Side-chain replacements in a minibinder against a fish SGT1 homolog

The binder covers a mostly helical surface of Suppressor of G2 allele of SKP1 homolog isoform X1 from Clupeocephala, where aromatic and aliphatic side chains lie alongside several acidic ones. The sequence used may represent a single domain. All structures and outcomes here are computational predictions, not experimental measurements.

Target: MATESSFPDIFIDEDPQKALEELNEALQGDSDNAQWFCQRAYAHILLKNYSCAVDDAKKAQQLKPSLPLAFMRTGIAEYHLKLFESAHAAFTQGHQLDGKYTSHHPTQYQTLFATISCLFHCPL

Starting minibinder, 87 residues: HRRRRRERLIREILRLILLFLRRLFLLIRLRFALQRASNSNDPGVDEDDLEREQKEIKAEAFAVAFDFRREIVRVIRRDRREQRRRR

Here is the predicted structure of the unmutated complex.
Amino acid sequence: MATESSFPDIFIDEDPQKALEELNEALQGDSDNAQWFCQRAYAHILLKNYSCAVDDAKKAQQLKPSLPLAFMRTGIAEYHLKLFESAHAAFTQGHQLDGKYTSHHPTQYQTLFATISCLFHCPL
Amino acid sequence: HRRRRRERLIREILRLILLFLRRLFLLIRLRFALQRASNSNDPGVDEDDLEREQKEIKAEAFAVAFDFRREIVRVIRRDRREQRRRR
């Protein structure tokens, strides 16, 4: 079971700059790790380094073309660079890859339901 | 301070509402763009331009969904930290 346990999203969310520095060091030792490039792209997105994020996310695509997360992060970064057609292509490819791994019933309403639940159950 | 926590929560709820409304507005725009693509009463419109507009709207919808999920995750994590401190 290969996971992103070394650099999970929560680690990056908490301190994107520290995560970036640690991913830089890790990738010097293993320059072929698609997941680590994908996570460095996430750190760059959170730091608003969108050009760097595209570079890393595309490297992750090159190393593992079946990784849907790399395409989603390419799309996010390209959207912020106002490259809308490229972003749409990346999102479309990522969505198609995700559908192959799971059922074709994506959890769109789960995302919406979680949002509604947060609004109605959040204490004031 | 209870007042500061309430004001922060109100701002966060407003931000979530605005992101939800932006997503809804994008879906309405997409519906109109799709109607124009199928409607012969839109003379001079290049099919490539319509396809480009639809792709832009869809890319923005994905980006708004990303922002929305991240804001929810941020609020949930902060709430968990505050609950831990009270124990």

The starting design engages the target mainly through its second helix, with binder Ala59 and Phe62 against target Phe91, and binder Phe66 against target Ile76. Every replacement is in the binder, and each mutant is compared with the baseline, the best design up to that point.

The combination of Glu56→Arg, Ile57→Val and Phe62→Arg is disfavored by the calculation, which finds no reliable pose. In the baseline, Glu56 rests on target Phe84, Phe62 rests on target Phe91, and Ile57 makes no consistent contact. Exchanging an aromatic contact for a charge is a plausible cost, but the three effects cannot be separated.

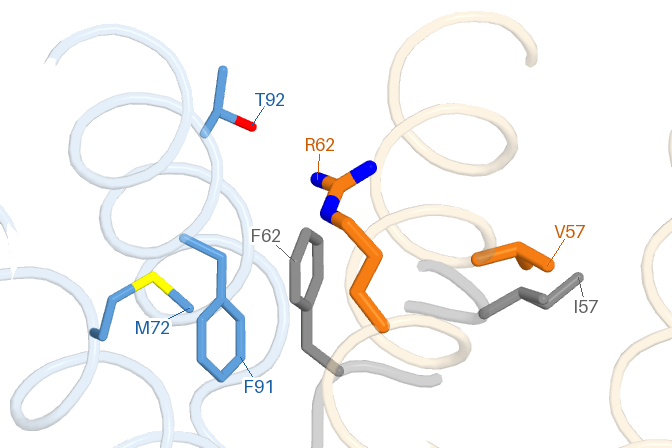
Phe62→Arg and Ile57→Val, overlaid on the earlier pose near target Met72, Phe91 and Thr92, with old side chains gray, new ones orange and target residues blue. Only one of the repeated predictions is pictured each time, with dashes for its possible hydrogen bonds; the text goes by what most predictions agree on, which may be fewer bonds.

Glu60→Val is predicted to impair binding. The glutamate lies against target Tyr79, and with valine the binder cannot be placed with confidence. A short, β-branched side chain may reach the ring less well, and it is also less suited to a helix.

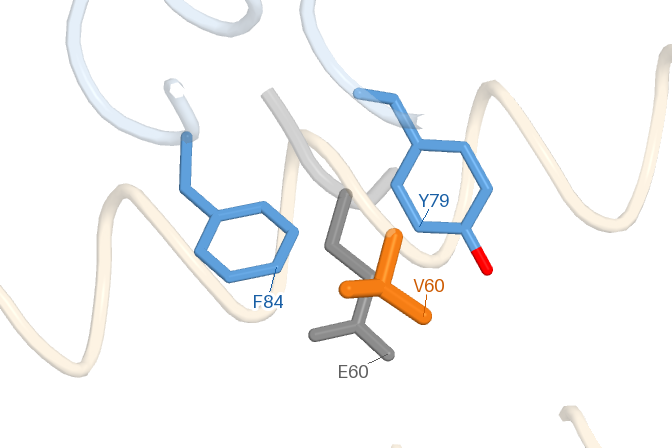
Glu60→Val with target Tyr79 and Phe84.

Leu9→Phe leaves predicted binding about the same and is not kept. The pose shifts, but neither side chain at this first-helix position makes lasting contact with the target.

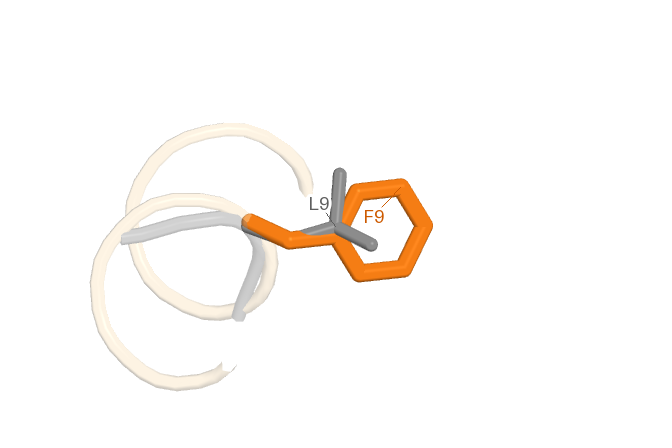
Leu9→Phe, with the old binder overlaid on the new pose and no target residue close enough to draw.

With Leu9→Phe, Glu60→Trp and Arg70→Ile together, predicted binding is weaker and the pose is uncertain. The mutant gives up the glutamate on target Tyr79 and an arginine that grazes target Asp13 and Tyr42. Since Leu9→Phe alone is neutral, the other two replacements are the likelier causes.

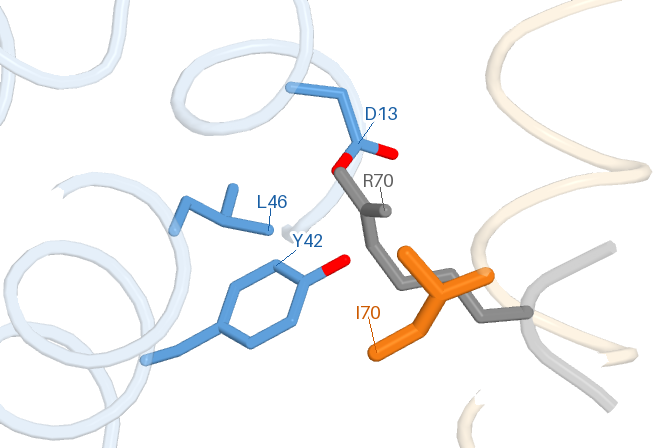
Arg70→Ile with target Asp13, Tyr42 and Leu46.

Val73→Arg is favored by the calculation and becomes the baseline. Valine has no consistent partner on the target, whereas arginine, in a shifted pose, forms a salt bridge with target Asp13 and a hydrogen bond to target Tyr42. Its length and positive charge appear to let the second helix engage this acidic patch.

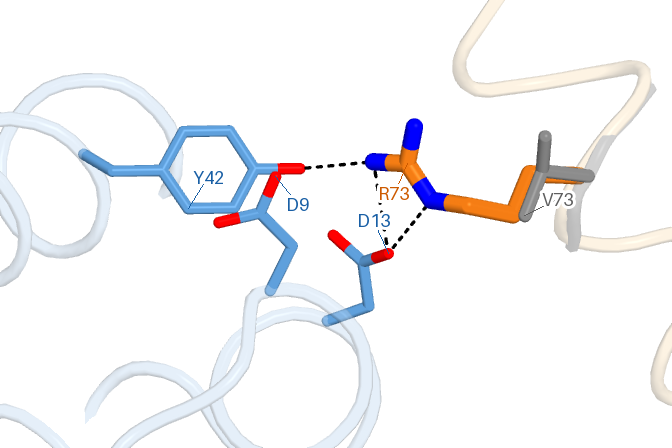
Val73→Arg with target Asp9, Asp13 and Tyr42, the old binder overlaid on the new pose.

Predicted binding is weaker for Lys55→Leu, which yields no dependable pose. In the baseline, the lysine lies along target His88 and pairs its charge with target Glu85. Leucine could supply nonpolar contact but no salt bridge, which probably accounts for the loss.

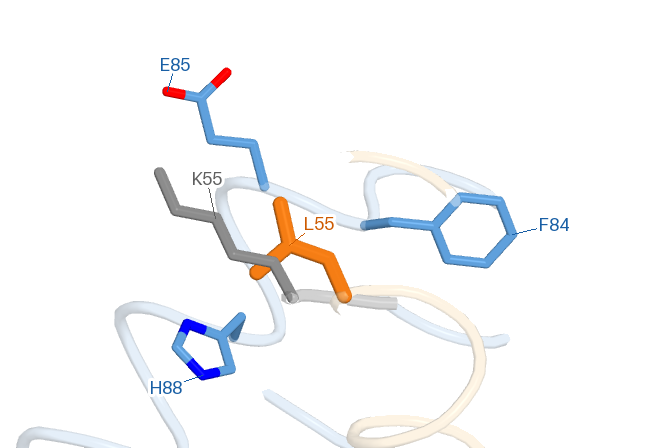
Lys55→Leu with target Phe84, Glu85 and His88.

Arg22→Ile is predicted to improve binding and is carried forward. This first-helix arginine, hydrogen-bonded to target Tyr79 in the starting design, now only brushes it, and isoleucine makes no stable target contact. The benefit seems indirect, as the pose shifts and binder Arg77 gains a salt bridge with target Asp13.

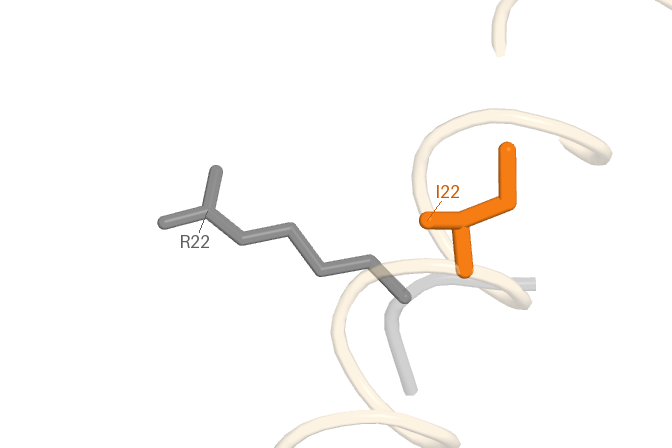
Arg22→Ile, with the old binder overlaid on the new pose and no target residue near enough to show.

Phe62→Asn is strongly disfavored by the calculation. The baseline ring packs among target Met72, Phe91 and Leu119, and with asparagine no convincing complex emerges. A small polar amide presumably leaves this hydrophobic site underfilled. Together with the earlier mutant containing arginine here, the result suggests a need for a large nonpolar side chain.

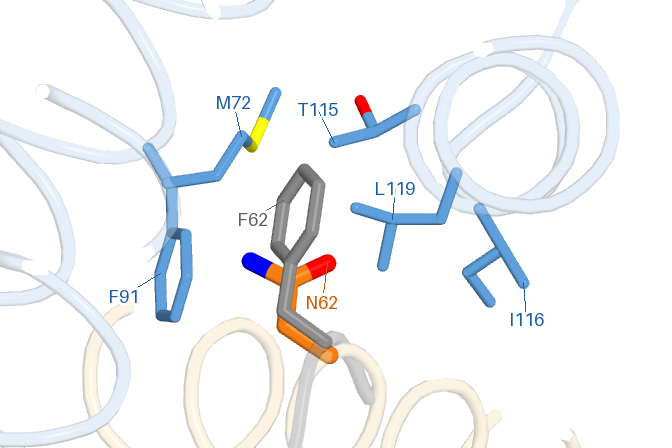
Phe62→Asn, overlaid on the earlier pose, with target Met72, Phe91, Thr115, Ile116 and Leu119.

For Leu24→Lys, predicted binding is much weaker, and the binder has no well-defined placement. The leucine, in the first helix, only skims target Ile116, so lost contact hardly explains an effect this large. A charge may be costly in these nonpolar surroundings or may disturb packing between the binder's own helices.

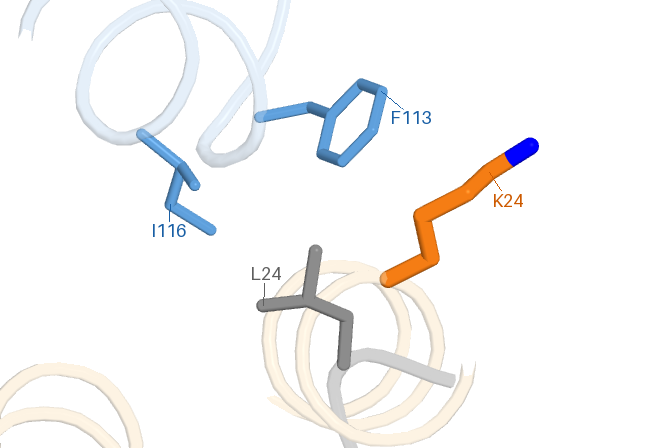
Leu24→Lys, overlaid on the earlier pose, with target Phe113 and Ile116.

The calculation favors Arg74→Ile, which joins the baseline. The arginine has no regular target contact, while isoleucine packs against target Asp13. Nearby, binder Arg70 gains packing and a salt bridge with Asp13, and binder Arg77 leaves Asp13 to pair with target Glu14. Isoleucine is no natural partner for a carboxylate, so the gain may owe more to this redistribution of the neighboring arginines.

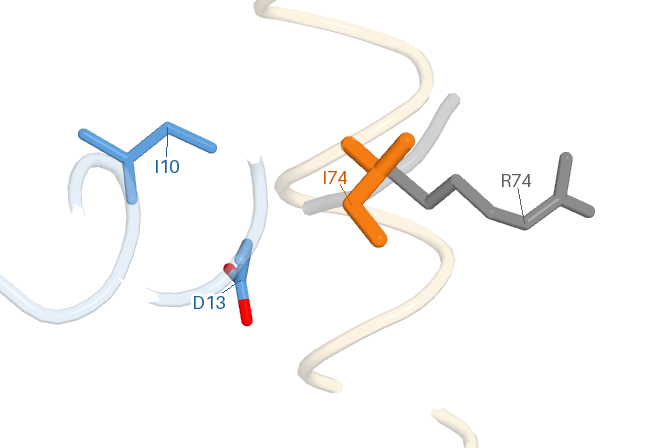
Arg74→Ile with target Ile10 and Asp13.

Ile72→Leu has no appreciable effect on predicted binding and is set aside. Neither isomer maintains contact with the target. Binder Arg70 loses its packing against target Asp13, apparently at little cost.

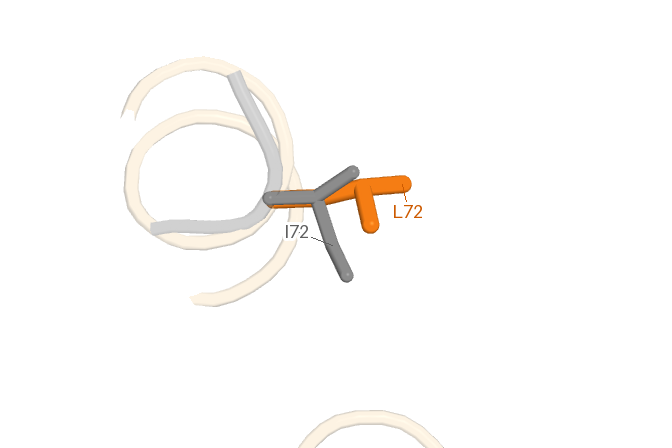
Ile72→Leu, with no target residue within drawing distance.

The calculation is likewise indifferent to Arg52→Ile, so arginine stays. Its salt bridge with target Glu85 in the starting design has dwindled to a marginal contact in the baseline, and isoleucine touches Glu85 just as lightly. The charge here seems dispensable in this pose.

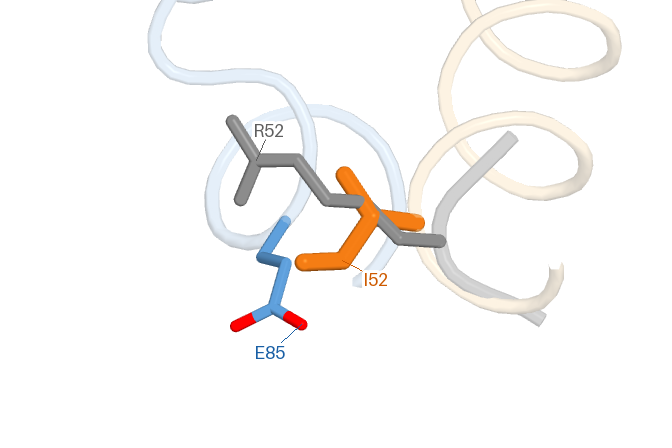
Arg52→Ile with target Glu85.

Arg69→Leu is predicted to impair binding. The arginine hydrogen-bonds to the backbone of target Leu119 and Cys122 and packs against target Leu124. Leucine instead meets target Tyr109 and Leu112, while binder Phe32, Lys58 and Phe62 gain contacts with target Leu124, Phe120 and Ile116, respectively. The new packing apparently fails to compensate for the backbone hydrogen bonds, which a hydrocarbon side chain cannot make.

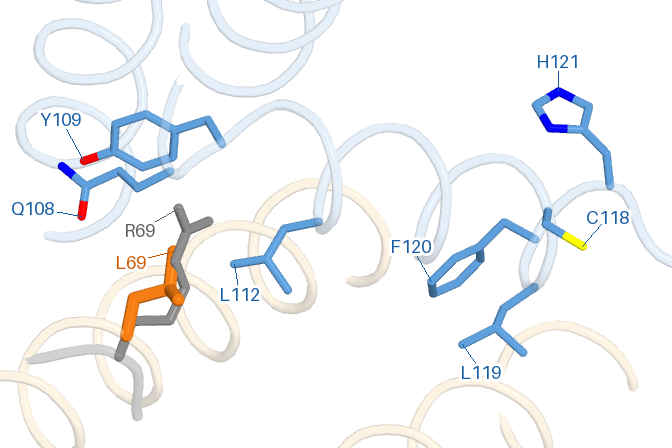
Arg69→Leu with target residues including Tyr109, Leu112, Leu119 and Phe120.

Combining Arg52→Tyr, Ala65→Ser and Arg70→His makes predicted binding far weaker and leaves the pose unresolved. Arg52 barely reaches target Glu85, but Ala65 sits against target Leu119, and Arg70 packs on target Leu46 and Asp13 while forming a salt bridge with the latter. Serine brings a hydroxyl to a nonpolar contact, and histidine is shorter than arginine and mostly uncharged. Either could be responsible, although neither is tested alone.

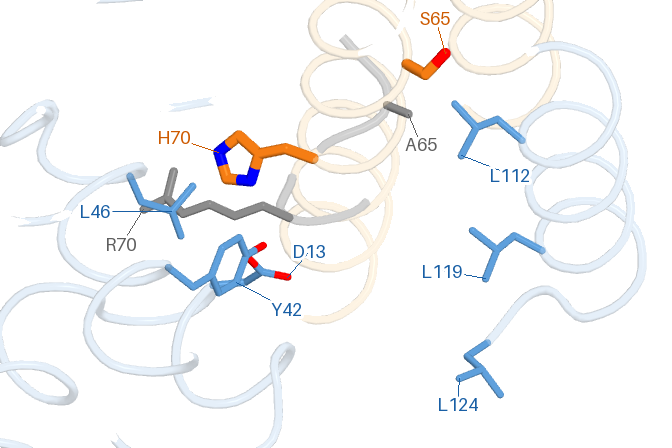
Arg70→His and Ala65→Ser with target residues including Asp13, Tyr42, Leu46 and Leu119.

Arg73→Tyr is heavily disfavored by the calculation. Arginine packs against target Asp9 and Ile10 and keeps its salt bridge to Asp13 and hydrogen bond to Tyr42; tyrosine merely rests on Asp13. Binder Arg70 and Ile74 also lose packing on Asp13, and binder Arg81 loses a salt bridge with target Glu14. New contacts from binder Ile28 to target Phe120, Arg70 to the Asp13 backbone and Arg77 to Glu14 do not offset this. With both valine and tyrosine faring worse, the position appears to need arginine's charge as well as its reach.

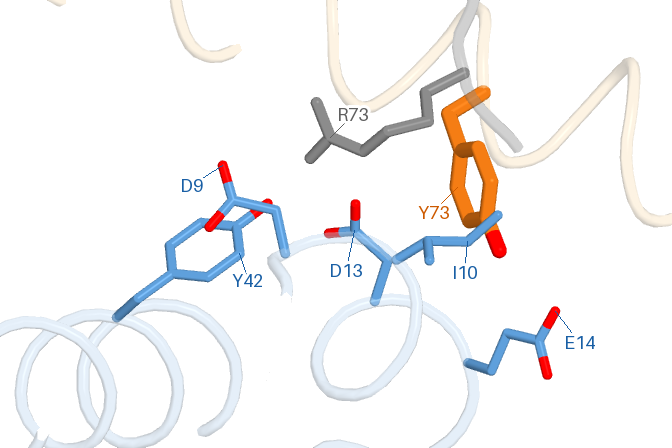
Arg73→Tyr with target Asp9, Ile10, Asp13, Glu14 and Tyr42.

When Leu24→Met, Arg31→Tyr and Lys58→Ile are made together, predicted binding is stronger, and all three enter the baseline. Methionine packs against target Leu119, which leucine only grazes. Tyr31 keeps the arginine's faint contacts with target Gln108 and Thr111 but not the one with Leu112, and Ile58 rests on target His88 as lysine does. Closer nonpolar packing and the removal of two charges may both help, but no single replacement can be credited.

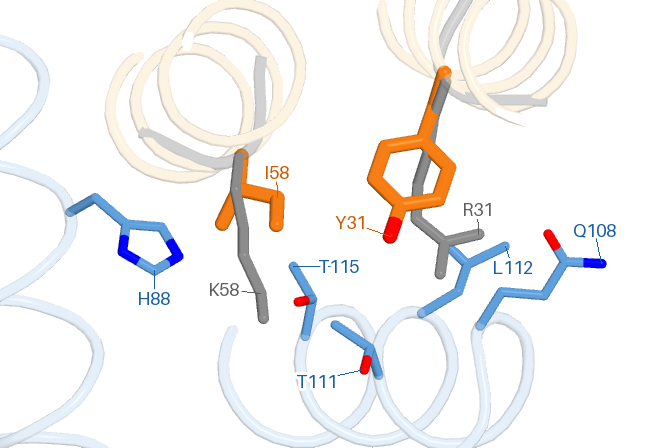
Lys58→Ile and Arg31→Tyr with target His88, Gln108, Thr111, Leu112 and Thr115.

Glu56→Gln leaves predicted binding essentially unchanged and is not adopted. Both side chains lie against target Phe84, suggesting that this contact depends on their shared shape more than on charge.

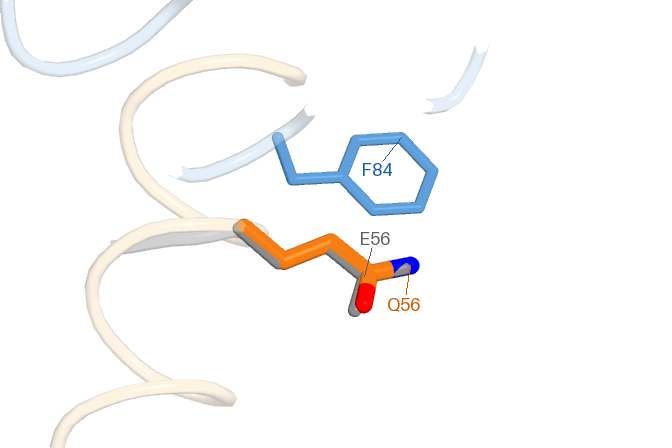
Glu56→Gln with target Phe84.

The best design overall carries Arg22→Ile, Leu24→Met, Arg31→Tyr, Lys58→Ile, Val73→Arg and Arg74→Ile. Its predicted binding is much stronger than that of the starting design, and its interface is modelled with confidence.

Final design: HRRRRRERLIREILRLILLFLIRMFLLIRLYFALQRASNSNDPGVDEDDLEREQKEIIAEAFAVAFDFRREIRIVIRRDRREQRRRR

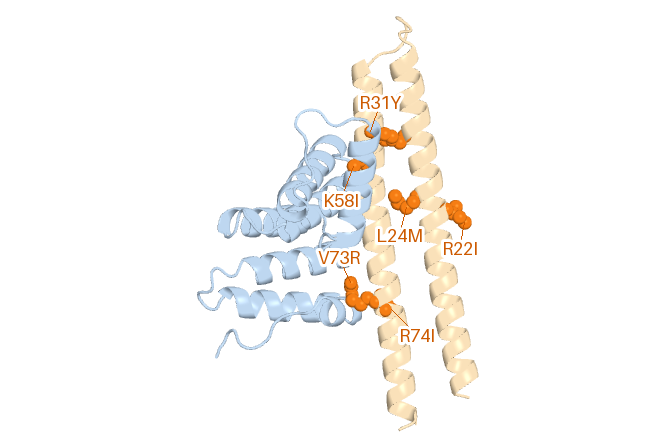
The whole final complex, with the target pale blue, the binder pale orange and side chains that differ from the start shown as orange spheres.

The predictions favor a binder that covers the target's hydrophobic center with nonpolar side chains. Binder Phe62 lies among target Met72, Phe91, Thr115, Cys118 and Leu119, and binder Phe66, never varied, meets target Tyr42, Ile45, Ile76 and Leu124. Binder Met24 and Ala65 cover target Leu119, while binder Ile28 and Phe32 cover target Leu112.

Around this center, the calculation prefers long polar side chains with specific partners. Binder Arg73 bridges target Asp13 and Tyr42, supported by binder Arg70 on Asp13 and by binder Arg77 and Arg81 on target Glu14. Binder Arg69 donates hydrogen bonds to the backbone of target Leu119, Phe120 and Cys122. Lysine at binder position 55, beside target His88, and glutamate at 60, against target Tyr79, are preferred to the alternatives tried.

The changes to avoid, by these predictions, are a small polar residue at binder position 62, lysine at 24, and loss of arginine at 69 or 73. Arginines without a firm partner, as at 22 and 74, are better replaced by isoleucine, whereas positions 9, 52, 56 and 72 tolerate the single replacements tested with little predicted effect.